Engineer: How does an antibody grip a surface where small hydrophobic side chains lie among charged ones? The target is a DUF5615 domain-containing protein from an Acidimicrobiales bacterium.

Target sequence: MRLLIDEMHSPRVAEALRADGWDAVALAEDGTLRGSPDARLLAVAVEAGRTMVTEDNGDFLRLAHLSRSEGNAHCGIIITASTRFYRGSVAYPNNLIEALRRFLAAPPVDGDTWVWWLS

Starting antibody Fv: VH: EVQLVESGGGVVQPGRSLRLSCAASEFNIDEFTMHWVRQAPGKGLEWVALIVRGYNFKYYADSVKGRFTISRDNSKNTLYLQMNSLRAEDTAVYYCAREPGSSLLGRKELEVWGQGTTVTVSS VL: EIVMTQSPAFMSATPGDKVNISCKASQDIKRKLNWYQQKPGEAAIFIIQEASKLQPGISPRFSGSGYGTDFTLTINNIESEDAAYYFCLQTFDFPFTFGGGTKVEIK

Predicted structure:
Amino acid sequence: MRLLIDEMHSPRVAEALRADGWDAVALAEDGTLRGSPDARLLAVAVEAGRTMVTEDNGDFLRLAHLSRSEGNAHCGIIITASTRFYRGSVAYPNNLIEALRRFLAAPPVDGDTWVWWLS
Amino acid sequence: EVQLVESGGGVVQPGRSLRLSCAASEFNIDEFTMHWVRQAPGKGLEWVALIVRGYNFKYYADSVKGRFTISRDNSKNTLYLQMNSLRAEDTAVYYCAREPGSSLLGRKELEVWGQGTTVTVSS
Amino acid sequence: EIVMTQSPAFMSATPGDKVNISCKASQDIKRKLNWYQQKPGEAAIFIIQEASKLQPGISPRFSGSGYGTDFTLTINNIESEDAAYYFCLQTFDFPFTFGGGTKVEIK
């Protein structure tokens, strides 16, 4: 599974996952896509064959519902609830990194076009 | 040599349907994001639709949404544009174009173009 | 949708001239602007990627600049083979939109 980590998350998340041998890229590392509309970013993630990792306060949940209704497939969306993975916490980003490690080691999803709230 | 060849254009009456084809050579279309673009006589270019590589993810211009369907047949290495409920405003030369495989650090949208096929919608 | 305003619509140049073609976006598109060249009866050719990246095989007489809303394609030392239709494309947001095009003729 290949991840694309949305720009609000620390680039240390992708760095740690890559150190483990996972294919993860952060939008914060790509100045050409920073500030892009979420619809454009979802299309880019699909083109790259990457699962989007994003917070619950953006447009991706709405876009996921629209994609399903229009029959558009995507490579999956992982929602990182901002109350669960609060970026101002001293636990952040290590708590997110550990949660993503558990997810990647035993994905609770199969196929495409799924939305998963990270636990 | 990488090539894209459009076909299926013609003269049709308003309200009718037409299907355009875009045959690809020297690459597999399921590995690229594919686009349709059109140019009406005496007008600028207009982006029409895309279908993303590897997945059934499609986007349409508002002017064609609900009337046009982009698709591909990987076994025939061919991109399609199904055009329903045609209007005079759809009269144009239609081009297919490819976007290379995923690169987050530099994108080459509409990298390679075909030579076009002409659609005329008139009564 | 993002409106791209390209100017001039037409220009005539003499070999050796420096030519500038402008594209202006109706909103900030960062550097997500491509330039293309199309000769009559031919497929379009991709020349500049993301405002400024010259494509392999394209003459270094071509260059692009700009960020945000104002973009320029520059042809230095123009030659007769550069006579073509030039157009920009923004790829920042859907729908992708083109400039109106510039027809360049060489005397």
């Amino acid at each position: 599974m290949r991840l694309l980590i949305d720009e609000m998350h620390s680039p240390r998340v992708a760095e740690a996952l890559r150190a483990d041998g996972w294919d993860a890229v952060a939008l914060a590392e790509d100045g050409t896509l920073r500030g892009s509309p979420d619809a454009r970013l979802l299309a880019v993630a699909v083109e790259a064959g990457r699962t989007m990792v994003t917070e619950d306060n953006g447009d991706f949940l709405r876009l996921a519902h629209l994609s399903r209704s229009e029959g558009n497939a995507h490579c999956g969306i992982i929602i990182t609830a901002s109350t669960r993975f609060y970026r101002g916490s001293v636990a952040y980003p290590n708590n997110l990194i550990e949660a993503l490690r558990r997810f990647l080691a035993a994905p609770p999803v199969d196929g495409d076009t799924w939305v998963w709230w990270l636990s | 040599e990488v090539q894209l060849v459009e076909s299926g254009g013609g003269v049709v009456q308003p309200g009718r349907s037409l299907r355009l084809s875009c045959a690809a050579s020297e690459f597999n279309i399921d590995e690229f994001t594919m686009h349709w673009v059109r140019q009406a006589p005496g007008k600028g270019l207009e982006w029409v639709a895309l279908i993303v590589r590897g997945y059934n993810f499609k986007y349409y211009a508002d002017s064609v949404k609900g009337r046009f369907t982009i698709s591909r047949d990987n076994s025939k290495n061919t991109l399609y544009l199904q055009m329903n409920s045609l209007r005079a405003e759809d009269t144009a030369v239609y081009y297919c174009a490819r976007e290379p495989g995923s690169s987050l650090l530099g994108r080459k949208e509409l990298e390679v173009w075909g030579q076009g096929t002409t659609v005329t919608v008139s009564s | 949708e993002i409106v791209m305003t390209q100017s001039p619509a037409f220009m005539s140049a003499t070999p050796g001239d420096k030519v500038n073609i402008s594209c202006k976006a109706s909103q900030d598109i960062k550097r997500k602007l491509n330039w293309y060249q199309q000769k009559p009866g031919e497929a379009a050719i991709f020349i500049i990627q993301e405002a400024s990246k010259l494509q392999p095989g394209i003459s270094p007489r071509f260059s692009g600049s700009g960020y945000g809303t104002d973009f320029t394609l520059t042809i230095n030392n123009i030659e007769s083979e550069d006579a073509a239709y030039y157009f920009c494309l923004q790829t920042f947001d859907f729908p992708f939109t083109f400039g109106g095009g510039t027809k360049v003729e060489i005397k």

Analyst: It has to cover the nonpolar patches while accommodating the charges. All structures and binding effects here are computed, not measured, and may be mistaken. H: and L: mark the antibody's heavy and light chains, each numbered sequentially; unprefixed residues are the target's.

Engineer: H:Leu104, in CDR-H3, rests against Val25 and Leu33. Would H:L104R likely compromise the hold?

Analyst: Unlikely; the predicted hold stays about the same. The arginine only grazes Thr32, while H:Lys108 now meets Arg40. The leucine's hydrophobic contacts appear dispensable, but we keep the starting design.

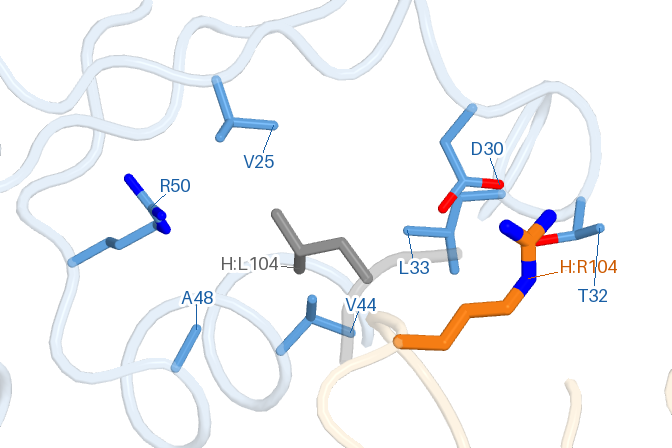
H:L104R near Val25, Thr32 and Leu33, with the old side chain gray, the new one orange and target residues blue. Dashes in these pictures mark polar contacts in a single prediction; the text counts only contacts that most of the models share.

Engineer: Should I prioritize H:L104D + L:F96E? Besides that leucine, it replaces L:Phe96, which lies against Arg40.

Analyst: No, predicted binding falls sharply, and no reliable pose emerges. Putting carboxylates at two nonpolar contacts may cost too much desolvation, even with Arg40 nearby. Neither mutation can be blamed individually.

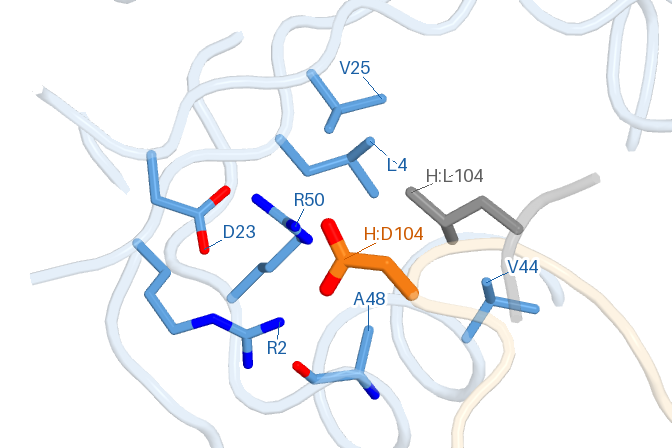
H:L104D overlaid on the earlier pose, near Leu4, Val25 and Val44.

Engineer: H:Phe57 contacts Leu42, Ala43, Val46 and Asn72, and H:Glu109 forms a salt bridge with Arg40. Does the binder attach better after H:F57Y + H:E109D?

Analyst: No, it is predicted to attach less well, and its placement becomes uncertain. The hydroxyl may suit that largely hydrophobic patch poorly, or the shorter acid may miss Arg40.

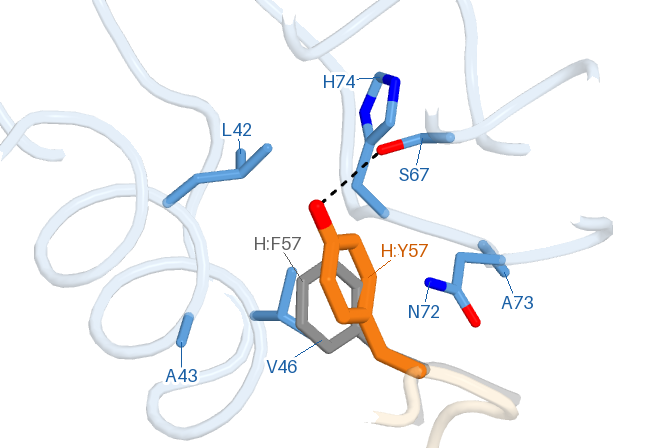
H:F57Y beside Leu42, Ala43, Val46 and Asn72.

Engineer: Would L:F96W alone, enlarging the ring against Arg40, weaken the hold?

Analyst: Yes, severely, in the prediction. The complex has no trustworthy arrangement. Tryptophan generally pairs well with arginine, so I suspect this spot needs phenylalanine's particular size and shape.

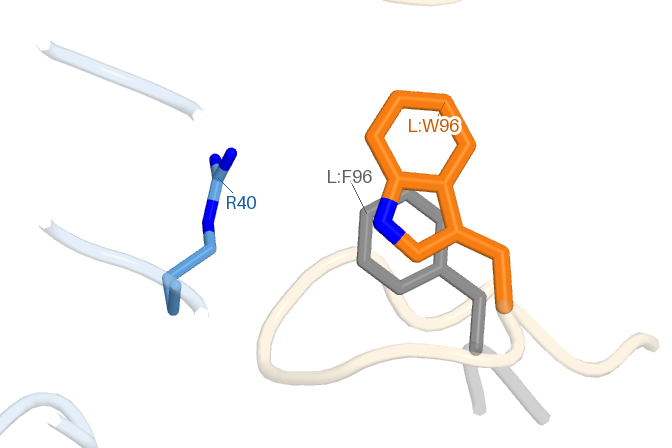
L:F96W beside Arg40.

Engineer: H:Lys108 has no lasting target contact. Is H:K108V worth prioritizing?

Analyst: Yes, predicted binding rises, and this becomes the working design. The valine just brushes Arg40, and framework residue H:Lys65 gains a salt bridge with Glu70. Removing a positive charge near Arg40 plausibly eases repulsion.

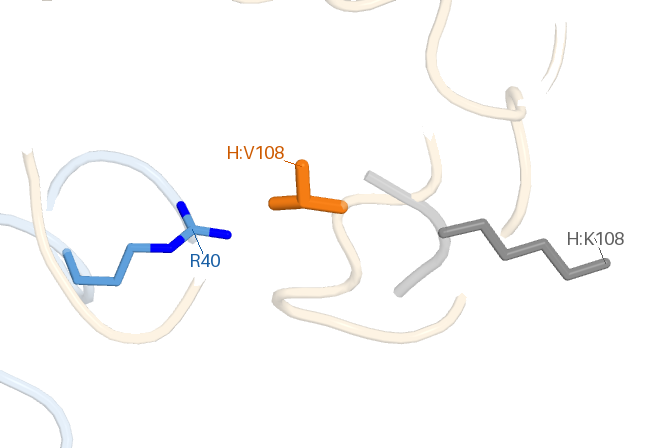
H:K108V near Arg40, with the old binder overlaid on the new pose.

Engineer: L:Asp93 sits against Pro37. Does L:D93E improve attachment?

Analyst: No, modelled attachment is weaker than the working design's. Glutamate still touches Pro37, so the contacts leave the loss unexplained.

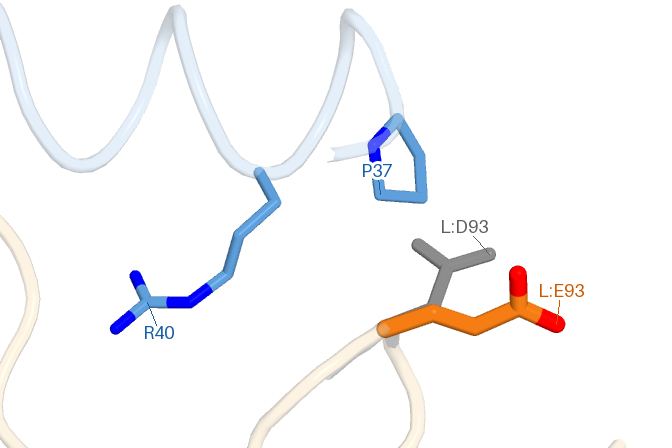
L:D93E near Pro37 and Arg40.

Engineer: In the working design, H:Gly106 hydrogen-bonds to Arg40 through its backbone. Would H:G106D compromise the hold?

Analyst: Yes, it likely would. That bond disappears and the aspartate finds no steady partner, although H:Leu105 now leans on Asp30. The loop may need a backbone shape that glycine adopts more easily.

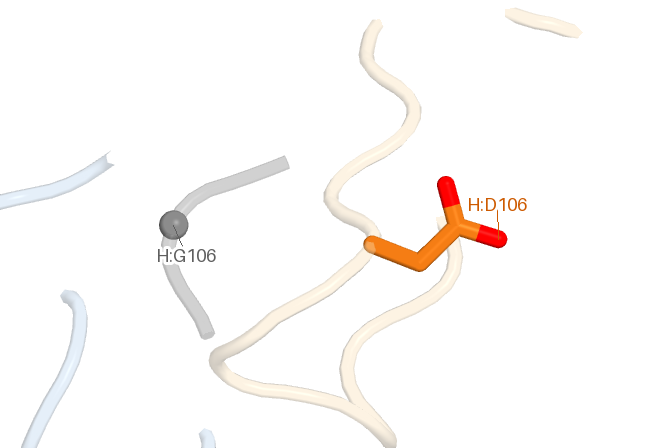
H:G106D, with the old binder overlaid on the new pose and no target residue close enough to draw.

Engineer: Should I prioritize H:G106N, a neutral replacement for the same glycine?

Analyst: No, expected binding falls here too. Again the Arg40 bond goes and H:Leu105 meets Asp30. The shared result suggests that the trouble is adding a side chain, more than its charge. The glycine stays.

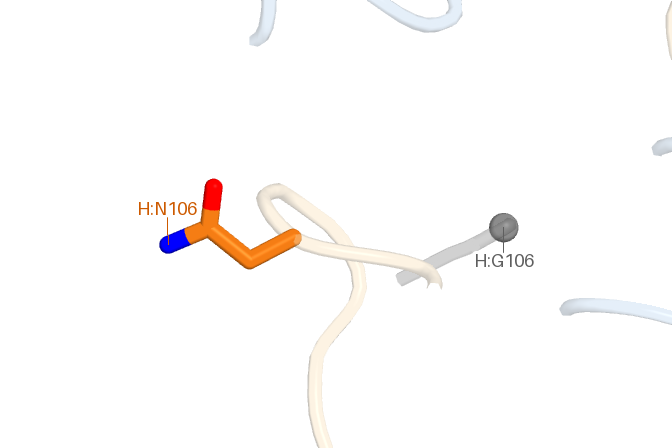
H:G106N, with the old binder overlaid on the new pose and no target residue within drawing range.

Engineer: H:Tyr55, in CDR-H2, touches Val46, Ala73 and Cys75. Does the binder attach better with H:Y55R?

Analyst: Yes, it is predicted to, so the mutation joins the working design. Of those contacts, arginine keeps only Val46. Its positive charge may suit the neighborhood of Asp112, though this variant shows no salt bridge there.

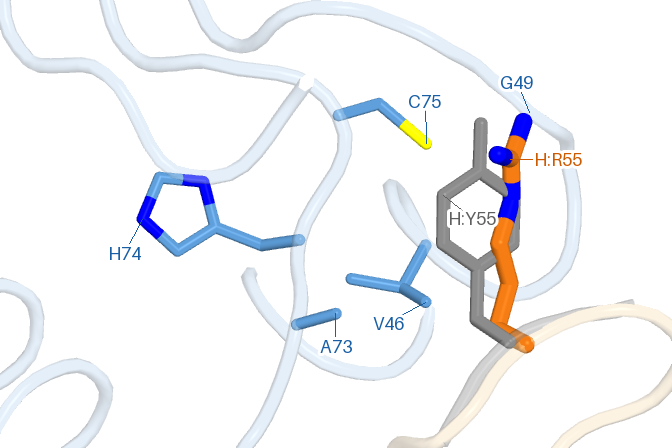
H:Y55R beside Val46, Ala73 and Cys75.

Engineer: H:Pro100 makes no persistent contact with the target. Would H:P100R loosen the hold?

Analyst: Unlikely; the computed hold tightens, and we carry it forward. The arginine makes no persistent contact either. Replacing proline might let CDR-H3 settle differently, but the contacts offer no explanation.

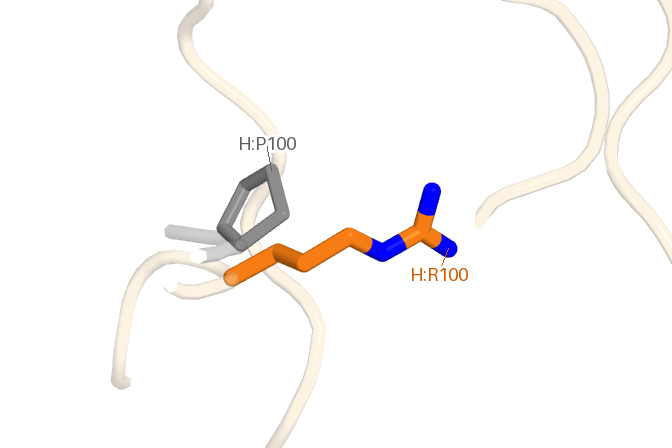
H:P100R, with no target residue near enough to show.

Engineer: H:Thr33, in CDR-H1, hydrogen-bonds to Glu47. Does H:T33F deserve priority?

Analyst: No, predicted binding drops steeply, with no dependable pose. Phenylalanine cannot supply the hydroxyl's hydrogen bond, and its bulk probably crowds Glu47.

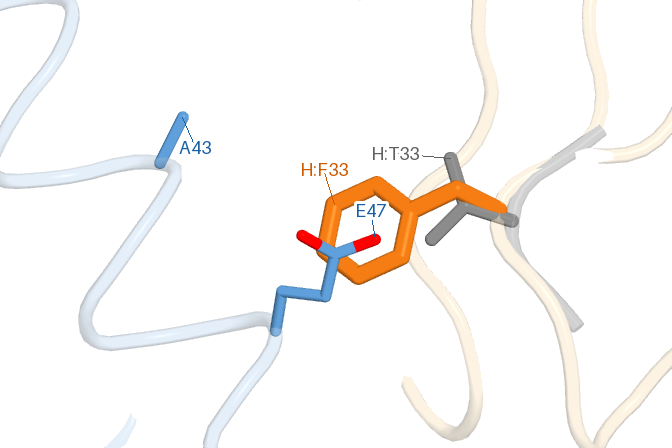
H:T33F overlaid on the earlier pose, near Ala43 and Glu47.

Engineer: L:Phe92 lies along Gly35, Ser36 and Pro37. Is attachment better after L:F92L?

Analyst: No, it is predicted to be poorer. Leucine reaches only Pro37, and hydrogen bonds from H:Asn56 to the Gly71 backbone and from the L:Thr91 backbone to Arg40 are lost. A flat ring probably covers this loop better than a branched chain.

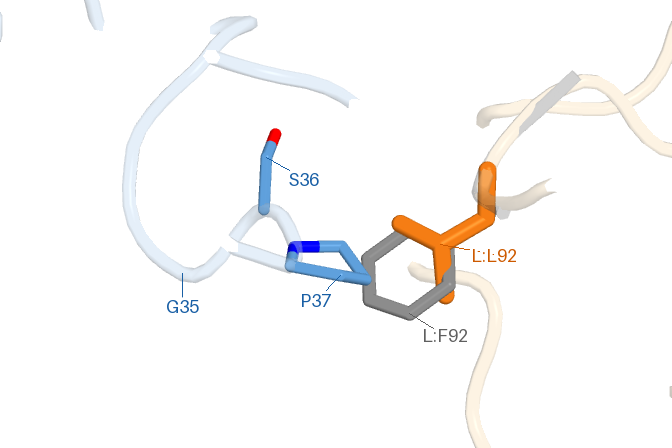
L:F92L beside Gly35, Ser36 and Pro37.

Engineer: H:Glu31 has no stable partner on the target. Would H:E31D compromise the hold?

Analyst: Unlikely; the modelled hold is about the same, and we keep the glutamate. Aspartate has no partner either. The bond between H:Asn56 and Gly71 vanishes here too, suggesting that it contributes little.

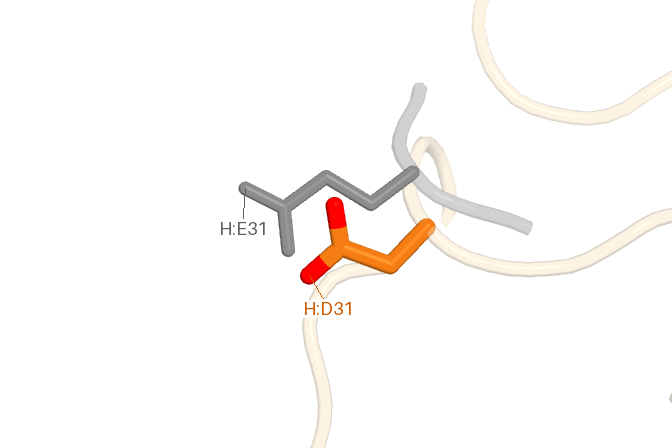
H:E31D, with no target residue close enough to appear.

Engineer: H:Lys58 hydrogen-bonds to Asn72 through its backbone, while H:Leu110 makes no regular target contact. Should I prioritize H:K58H + H:L110I?

Analyst: Yes, predicted binding rises, and both enter the working design. Histidine keeps the backbone bond, adds a side-chain hydrogen bond and nestles against Asn72. H:Arg55 gains a salt bridge with Asp112, and H:Phe57 reaches Ala73. The isoleucine stays out of contact. A snugger CDR-H2 is a plausible reason, but neither mutation is tested alone.

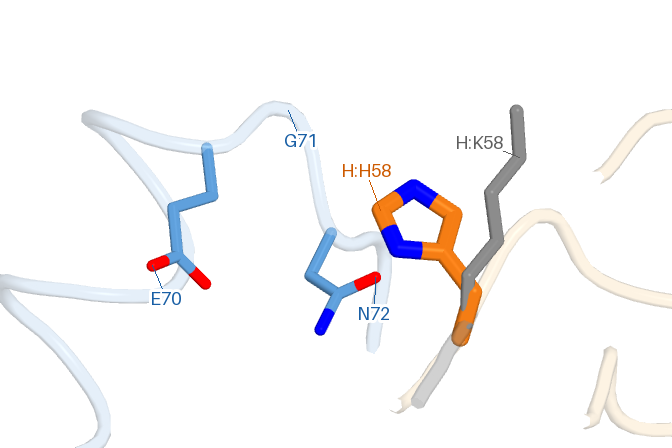
H:K58H near Glu70, Gly71 and Asn72.

Engineer: H:Tyr59 skims Ala39 and Leu63, and L:Phe94 presses against Ala39, Arg40 and Ala43. Does H:Y59I + L:F94V attach better?

Analyst: No, about as before in the prediction, so the working design stands. Isoleucine grazes Ala43, and valine retains only Ala39. The Asp112 salt bridge goes, as do the contacts of H:Phe57 with Ala73 and H:Leu105 with Leu33. The H:Gly106 backbone regains its bond to Arg40, perhaps offsetting those losses.

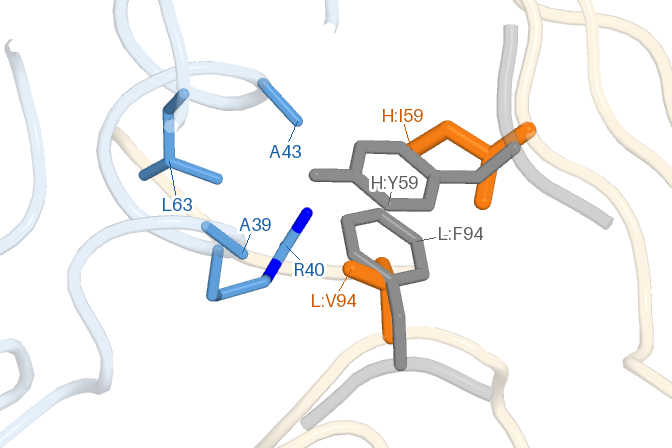
H:Y59I + L:F94V near Ala39, Arg40, Ala43 and Leu63.

Engineer: Which design is best overall?

Analyst: The one carrying H:Y55R + H:K58H + H:P100R + H:K108V + H:L110I. It is predicted to bind far better than the start, with a confidently modelled interface.

Its sequence: VH: EVQLVESGGGVVQPGRSLRLSCAASEFNIDEFTMHWVRQAPGKGLEWVALIVRGRNFHYYADSVKGRFTISRDNSKNTLYLQMNSLRAEDTAVYYCARERGSSLLGRVEIEVWGQGTTVTVSS VL: EIVMTQSPAFMSATPGDKVNISCKASQDIKRKLNWYQQKPGEAAIFIIQEASKLQPGISPRFSGSGYGTDFTLTINNIESEDAAYYFCLQTFDFPFTFGGGTKVEIK

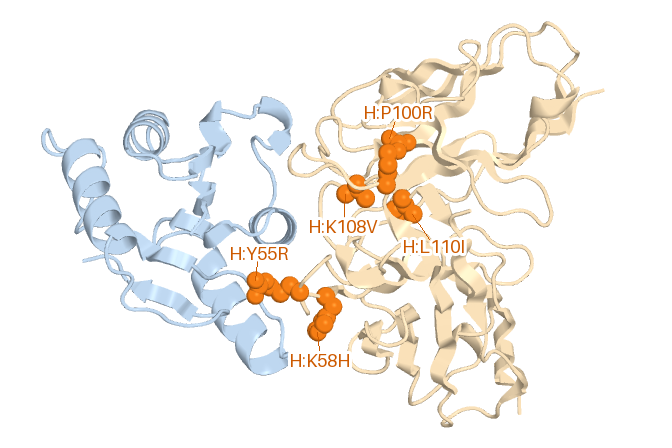
The whole final complex, with the target pale blue, the binder pale orange and side chains that differ from the start as orange spheres.

Engineer: What does this target want from a binder?

Analyst: The predictions favor close coverage of the helix from Ala39 to Glu47 and its flanking loops. That means phenylalanines at L:96 against Arg40, at L:92 over Gly35 to Pro37, and probably at H:57 on Leu42, Ala43 and Val46. Glu47 suits a small hydrogen-bonding partner, H:Thr33. They also favor H:Arg55 near Val46 and Asp112, neutral H:Val108 near Arg40 and, as a pair, H:His58 at Asn72 with H:Ile110. H:Arg100 and L:Asp93 are preferred for less clear reasons.

They argue against bulkier residues at H:33 or L:96, replacing H:Gly106 with aspartate or asparagine, and placing acids at H:104 and L:96 together. Arginine at H:104, aspartate at H:31 and the smaller pair at H:59 and L:94 appear tolerated, with no predicted gain.